A nanobody against YhbY: changes at the binding surface, one candidate at a time

The target was the ribosome assembly RNA-binding protein YhbY from Lactobacillaceae, in the following form: MKLTGKQKRFLRARANRLRPIFEIGKNGPSAVWLTEIQRALASRELIKVNVLQNSATSLADIQTYIETNSDVVVVQTIGKTLILFKPSNHQNHQEISKKVFSI

The starting binder was a nanobody, numbered here sequentially from its first residue: QVQLQESGGGLVQPGGSLRLSCAASGSIARFFVVGWYRQAPGKQREQVATILPSGWTVYADSVKGRFTISRDNAKNTVYLQMNSLKPEDTAVYYCNAKRPNPRKKVYESWGQGTQVTVSS

In silico complex, binder last:
Amino acid sequence: MKLTGKQKRFLRARANRLRPIFEIGKNGPSAVWLTEIQRALASRELIKVNVLQNSATSLADIQTYIETNSDVVVVQTIGKTLILFKPSNHQNHQEISKKVFSI
Amino acid sequence: QVQLQESGGGLVQPGGSLRLSCAASGSIARFFVVGWYRQAPGKQREQVATILPSGWTVYADSVKGRFTISRDNAKNTVYLQMNSLKPEDTAVYYCNAKRPNPRKKVYESWGQGTQVTVSS
């Protein structure tokens, strides 16, 4: 999925108020971690992930893993934080995706 | 288009080891995310191990500490060393190569699979 610059700015602005709800520690992401991420996105559509200081994993590698092994979009990487987006298939949870795709 | 050929499967006793090989047509090291997946009868295909172009690796929790993915760029081959095998590791194992962030639809290739059977 490709997002326009305007759509990315909308998502970044929305994400500014979010607290990280997932972390990546010294062992890096895992297949289970990615499954849990996608479960959370099914209801939230937009989440923030923190990479802990003890992680040897680069943000670039984490982004590559996410993007090649799922439909999750990495909207932005800032410092040790990733902003992740995936439209929900559940109509009751599509507030963000309905707005972003109308832009 | 990358073509992939798996080898090294077989029958092994619990606690044993096998080494799977995934030989690729062409260079897979520079641009491809390469992974091993497995599918047991009646189950969905699941990720086992992944190696990125940088050399960084990701494992399923169920195999971490027992399996090791590695790459030999000169031979265009990716390996899965499987130690301390358990009956629940029994599955067809598939090699997969994906191109990260292409300007068009993500291209991926699958091998034909190699059977691993762990039983006493």

All structures and effects on binding described here were computed with a predictive model, and none was measured in the laboratory.

The first candidate carried one replacement, F32D, in CDR1, the first of the nanobody's three binding loops. It was predicted to impair binding, so the starting design remained the parent. Phe32 had made no steady contact with the target, and the model did not settle on a reliable placement for the Asp32 version. With no contact lost, the interface offers little explanation. One possibility is that exchanging a large aromatic side chain for a small charged one disturbed the loop itself.

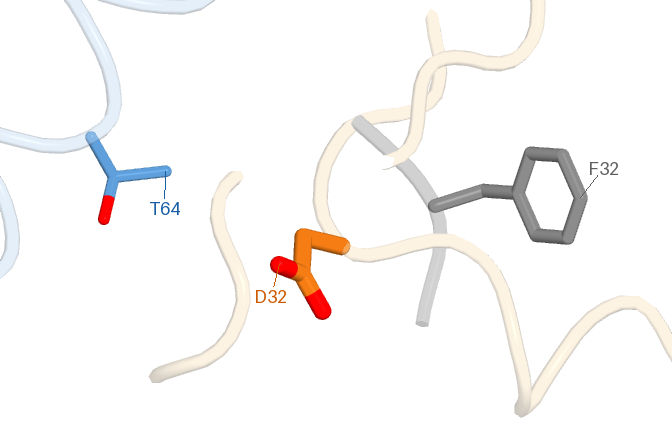
F32D in CDR1, with the old side chain in gray, the new one in orange and the target's Thr64 in blue. These views use one predicted model apiece and draw its polar contacts as dashes; the discussion ignores those that don't recur across predictions.

The next candidate carried V58Q, at the end of CDR2. This replacement was predicted to improve binding, and it was carried forward into a new parent. Val58 had rested against the target's Ser30 and Tyr65. Gln58 kept the contact with Ser30 but not the one with Tyr65, and a hydrogen bond from the binder's Gln47 to Tyr65 also disappeared. The contact list therefore does not account for the gain. A plausible reason is that a polar amide suits the neighborhood of a polar serine better than a purely greasy side chain does.

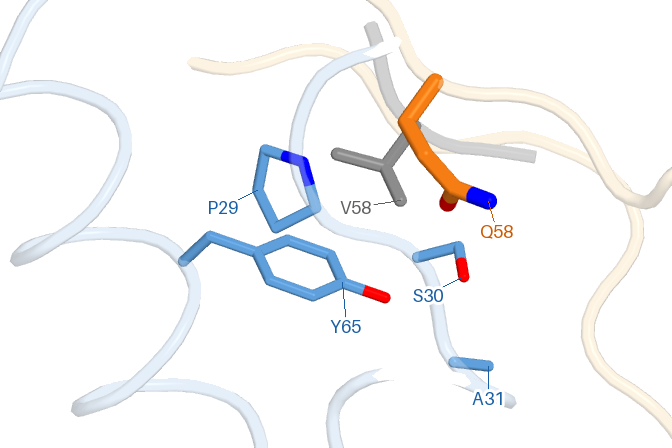
V58Q in CDR2, shown with the target's Pro29, Ser30, Ala31 and Tyr65.

Two CDR1 replacements then came together, F32D and V33L. The pair was predicted to impair binding severely, and the parent was kept. Phe32 still had no steady partner on the target, while Val33 lay against Thr68. With both residues changed, the modelled complex lost its definition, so no new contacts can be read from it. F32D had already been unfavorable alone in the starting design, but V33L had not been tried by itself, and the damage cannot be divided between them.

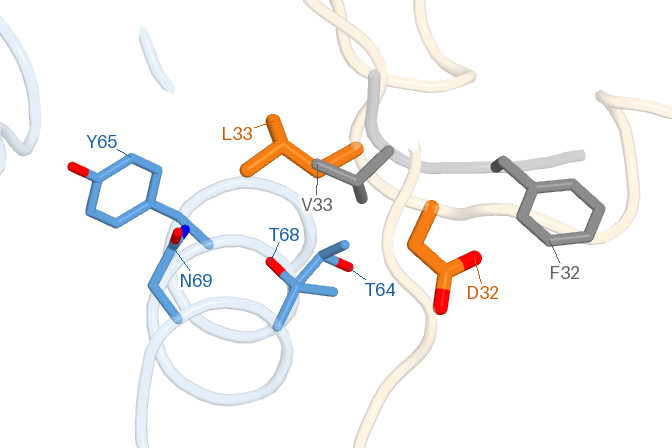
F32D and V33L in CDR1, shown with the target's Thr64, Tyr65, Thr68 and Asn69.

L52T, in CDR2, was the single replacement in the candidate that followed. It was predicted to impair binding by a large margin, and the parent stayed in place. Leu52 had nestled against the target's Asp61 and Thr64. The threonine version gave no dependable arrangement at the interface. Threonine is smaller and more polar than leucine, so it probably could not supply the same hydrophobic contact.

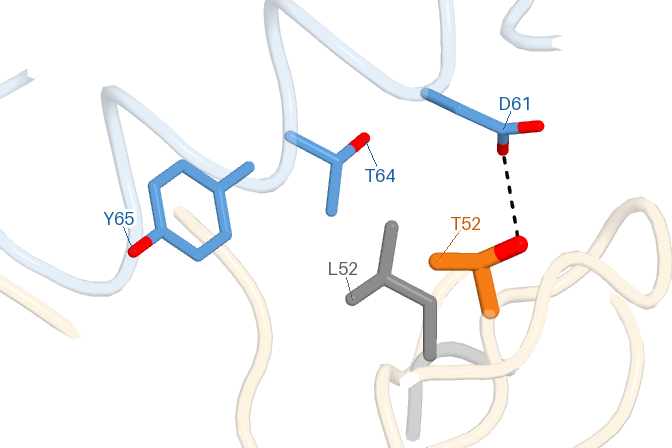
L52T in CDR2, shown with the target's Asp61, Thr64 and Tyr65.

Another candidate changed a different CDR2 residue, with S54H. Binding was predicted to be severely impaired, and the replacement was not carried forward. Ser54 had formed a hydrogen bond with the target's Asp61, a compact polar contact. No trustworthy position emerged for His54. Histidine can also form hydrogen bonds, so the likelier difficulty is its size, since a ring now had to fit where a very small side chain had been.

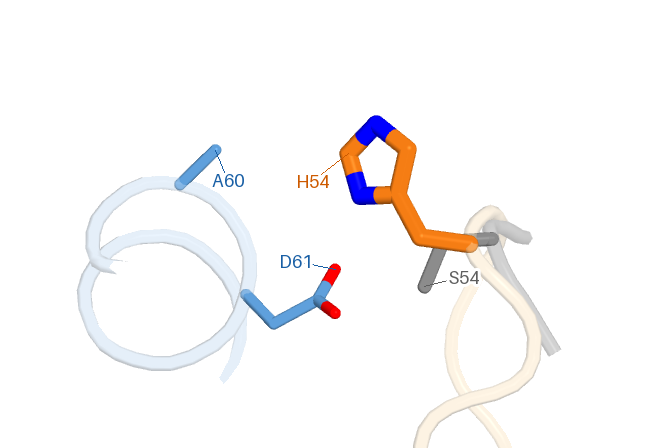
S54H in CDR2, laid onto the earlier design's pose, with the target's Ala60 and Asp61.

The same position was then given a tyrosine, S54Y. The predicted effect was again a severe loss of binding, and Ser54 was retained in the parent. The hydroxyl group of tyrosine could in principle have replaced that of serine in bonding to the target's Asp61. Here, however, it sits at the end of a long aromatic side chain, and the model found no convincing way to place it. Excess bulk is once more the simplest inference.

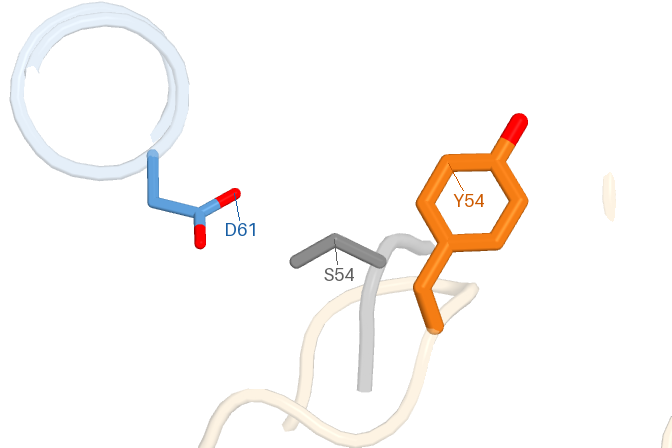
S54Y in CDR2, laid onto the earlier design's pose, with the target's Asp61.

Attention moved to CDR3 with K104G, which removed a long, positively charged side chain. This candidate was predicted to bind far less well than its parent, which was therefore kept. The result is not explained by the contacts, because Lys104 had no steady partner on the target at this stage and the glycine version had no well-defined pose. Glycine makes a protein chain more flexible, so a less ordered CDR3 is one possible cause.

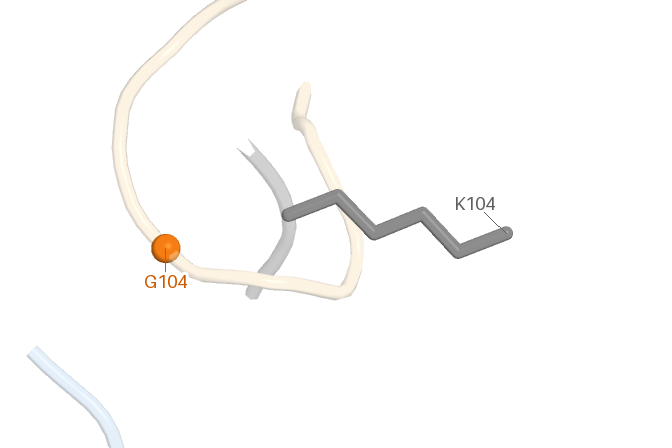
K104G in CDR3, where no target residue is close enough to be drawn.

A further candidate returned to position 54 with S54K, placing a positive charge near the target's negatively charged Asp61. It too was predicted to impair binding severely, and the parent did not change. On charge alone the replacement looks sensible, yet the hydrogen bond from Ser54 was given up and no secure placement of Lys54 took its place. Histidine, tyrosine and lysine differ in chemistry but are all much larger than serine, which suggests that room is limited at this point.

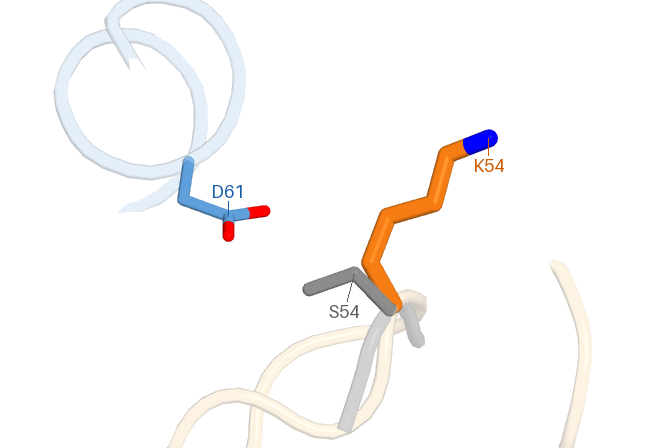
S54K in CDR2, laid onto the earlier design's pose, with the target's Asp61.

The following candidate combined F32D in CDR1 with P100I in CDR3. Together they were predicted to improve binding, and both were carried forward into a new parent. Asp32 made only a slight contact with the target's Thr64. At position 100 the change was clearer: Pro100 had just grazed Thr64 and Thr68, whereas Ile100 sat firmly against Glu67 and Thr68. Nearby, the binder's Lys104 now lay along Glu67, and Gln47 hydrogen-bonded to Tyr65, although Trp56 lost its contact with the target's Asp61. The larger hydrophobic surface of isoleucine may have helped, but P100I was not tested alone, so the gain belongs to the pair.

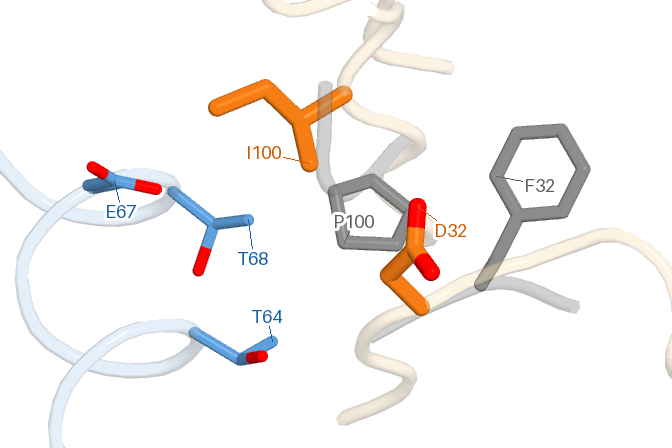
F32D and P100I, shown with the target's Thr64, Glu67 and Thr68.

Position 58 was revisited with Q58Y. The tyrosine was predicted to impair binding, and Gln58 stayed in the parent. Both side chains rested against the target's Ser30, so the listed contacts do not separate them. Tyrosine is bulkier and aromatic, and it may fit less comfortably beside this small polar residue than the slimmer amide.

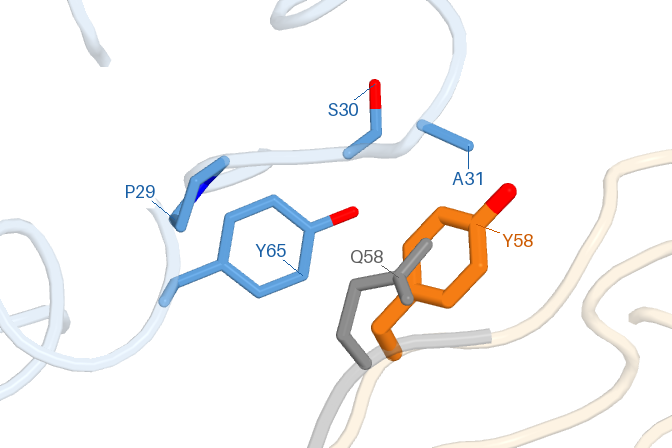
Q58Y in CDR2, shown with the target's Pro29, Ser30, Ala31 and Tyr65.

Two CDR3 replacements, K98L and V106A, made up the next candidate. Predicted binding fell sharply, and neither was carried forward. Lys98 had lain against the target's Thr68 and hydrogen-bonded to Asn69, while Val106 had touched Glu67 and Thr68 only lightly. The double variant had no clear pose. Leucine cannot form the hydrogen bond that the lysine side chain can, which may have contributed, but the two changes were not separated.

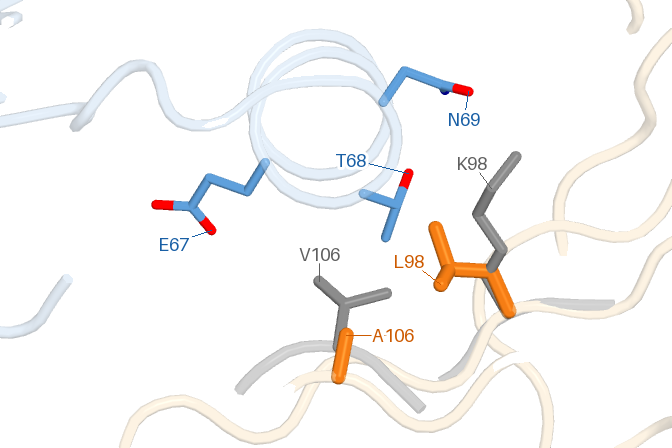
K98L and V106A in CDR3, laid onto the earlier design's pose, with the target's Glu67, Thr68 and Asn69.

I100L then exchanged one hydrophobic CDR3 residue for another of the same size. It was predicted to impair binding, and Ile100 was kept. The isoleucine had covered both Glu67 and Thr68 on the target, and the leucine retained only the contact with Glu67. Since the two side chains contain the same atoms and differ in where they branch, shape rather than greasiness seems to matter here.

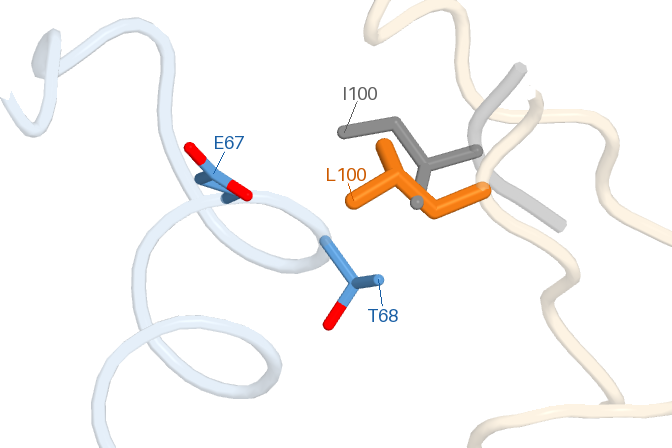
I100L in CDR3, shown with the target's Glu67 and Thr68.

The next candidate joined Q58F in CDR2 to V106R in CDR3. The combination was predicted to impair binding severely, leaving the parent as it was. Gln58 had been in contact with the target's Ser30, and Val106 had made light contact with Glu67 and Thr68. Neither new residue could be placed with assurance. Phenylalanine removes the polar group at position 58, and arginine adds length and charge at position 106. Either could be at fault, and the pair does not show which.

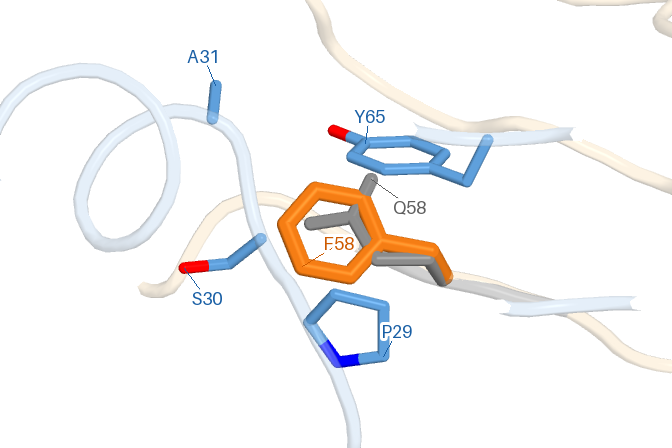
Q58F in CDR2, laid onto the earlier design's pose, with the target's Pro29, Ser30, Ala31 and Tyr65.

D32Q in CDR1 and R103W in CDR3 were tried together. Predicted binding was essentially unchanged, and the parent was retained. Gln32 brushed against the target's Thr64 much as Asp32 had done. Arg103 had made only passing contact with the target's Lys2, and Trp103 had no steady contact at all. Both residues sat where little was at stake in the interface, which fits the neutral result, although small opposing effects could also have cancelled.

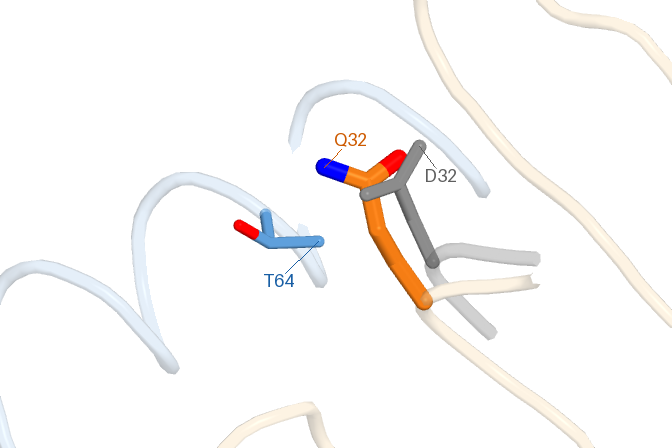
D32Q in CDR1, shown with the target's Thr64.

K104G was now tested again, this time in the parent containing Asp32 and Ile100. It was predicted to impair binding severely, and Lys104 was kept. In this parent the lysine lay against the target's Glu67 and formed a salt bridge with it, an attraction between opposite charges. Glycine has no side chain with which to do either, and the modelled interface was no longer well defined. The lost charge pairing offers a reason here, but the earlier failure, without that contact, suggests it may not be the whole story.

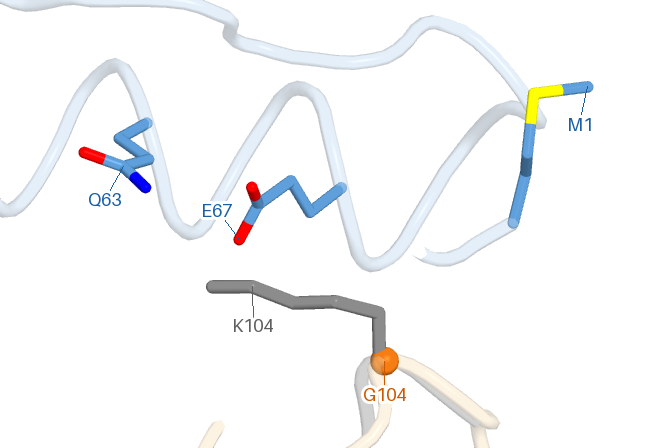
K104G in CDR3, shown with the target's Met1, Gln63 and Glu67.

V106P was the only replacement in the candidate after that. It was predicted to bind far less well, and Val106 remained in the parent. The valine had made no more than light contact with the target's Glu67 and Thr68, so lost contact alone seems too small a cause. Proline restricts the protein backbone, and it may have prevented CDR3 from taking the shape its neighbors needed. No firm pose was available to check this.

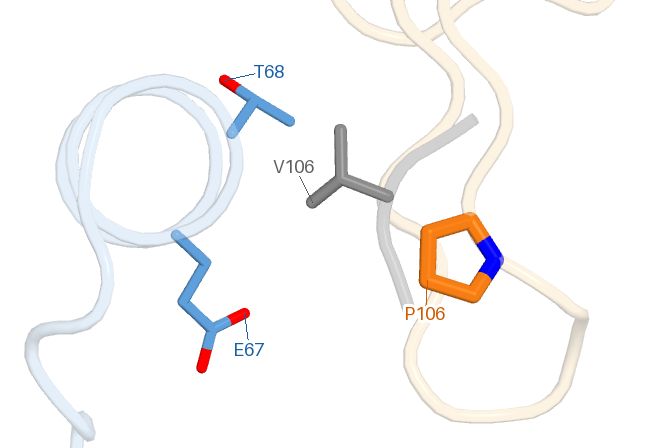
V106P in CDR3, laid onto the earlier design's pose, with the target's Glu67 and Thr68.

V33L came next, on its own, in the parent with Asp32 and Ile100. It was predicted to improve binding and was carried forward. Val33 had touched the target's Thr68, and the longer Leu33 reached both Thr68 and Tyr65. The binder's Lys104 also gained a contact with Met1, while Tyr37 and Lys98 each lost a hydrogen bond to Asn69. The added hydrophobic contact may have outweighed those losses. The same replacement had been part of a failed pair with F32D when position 100 was still proline, so its benefit appears to depend on the surrounding residues.

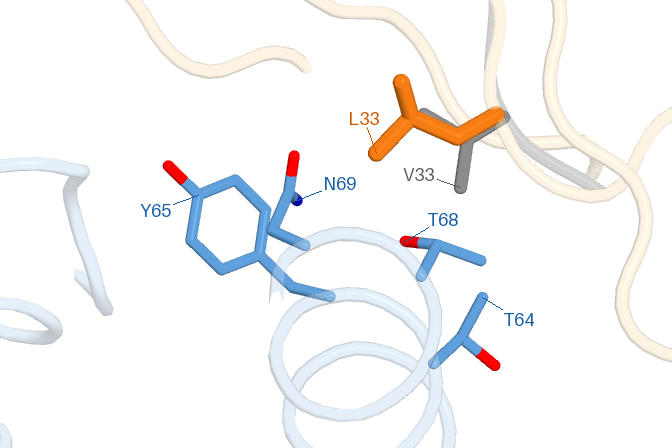
V33L in CDR1, shown with the target's Thr64, Tyr65, Thr68 and Asn69.

This last parent was the best design overall, predicted to bind far better than the starting nanobody, from which it differs by F32D, V33L, V58Q and P100I: QVQLQESGGGLVQPGGSLRLSCAASGSIARFDLVGWYRQAPGKQREQVATILPSGWTQYADSVKGRFTISRDNAKNTVYLQMNSLKPEDTAVYYCNAKRINPRKKVYESWGQGTQVTVSS

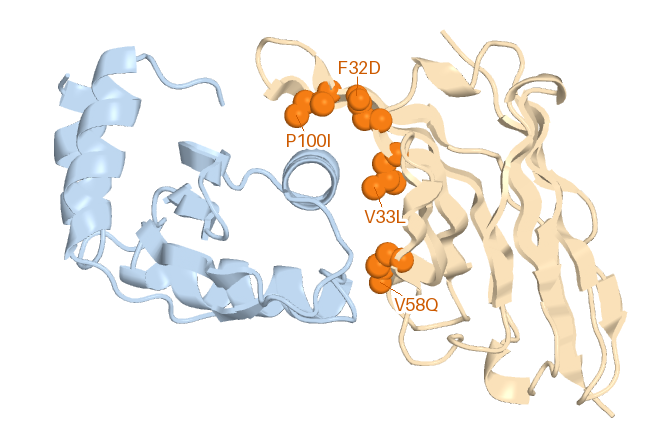
The whole final complex, with the target in pale blue, the binder in pale orange and the side chains that differ from the start as orange spheres.

For this target, the predictions favor a binder that combines hydrophobic contact with a few well-placed polar groups. Much of the modelled interface follows the target's helical stretch from Asp61 to Asn69, with further contacts at Pro29, Ser30, Thr57 and Met1. At position 33, leucine is favored over valine in the final setting, where it lies against Tyr65 and Thr68. Position 52 favors leucine over the smaller, more polar threonine. Position 100 favors isoleucine over leucine; its advantage over proline was seen only alongside F32D.

The polar positions are just as particular. Position 54 favors a small serine bonded to the target's Asp61, and every larger residue tried there was predicted to do badly, including a lysine of opposite charge. Position 58 favors glutamine, which in the final model touches Ser30 and hydrogen-bonds to Tyr65. Valine and tyrosine were less favorable, and phenylalanine failed only in company with V106R. Lysine at 104 is strongly favored over glycine and pairs with Glu67 in the final model. Lys98 rests on Thr68, but its importance is less certain because it was changed only together with Val106. Trp56, which contacts Pro29, Thr57 and Tyr65, and Gln47, which bonds to Tyr65 and Asn69, also contribute to the modelled interface, though neither was varied.

The predictions advise against bulk at position 54, glycine at 104 and proline at 106. They also counsel caution with alanine or arginine at 106, each tested only in a pair. Position 32 appears tolerant between aspartate and glutamine, at least when R103W is also present. Finally, V33L shows that a replacement can fail in one setting and help in another, so a promising change merits a second trial once its neighbors have changed.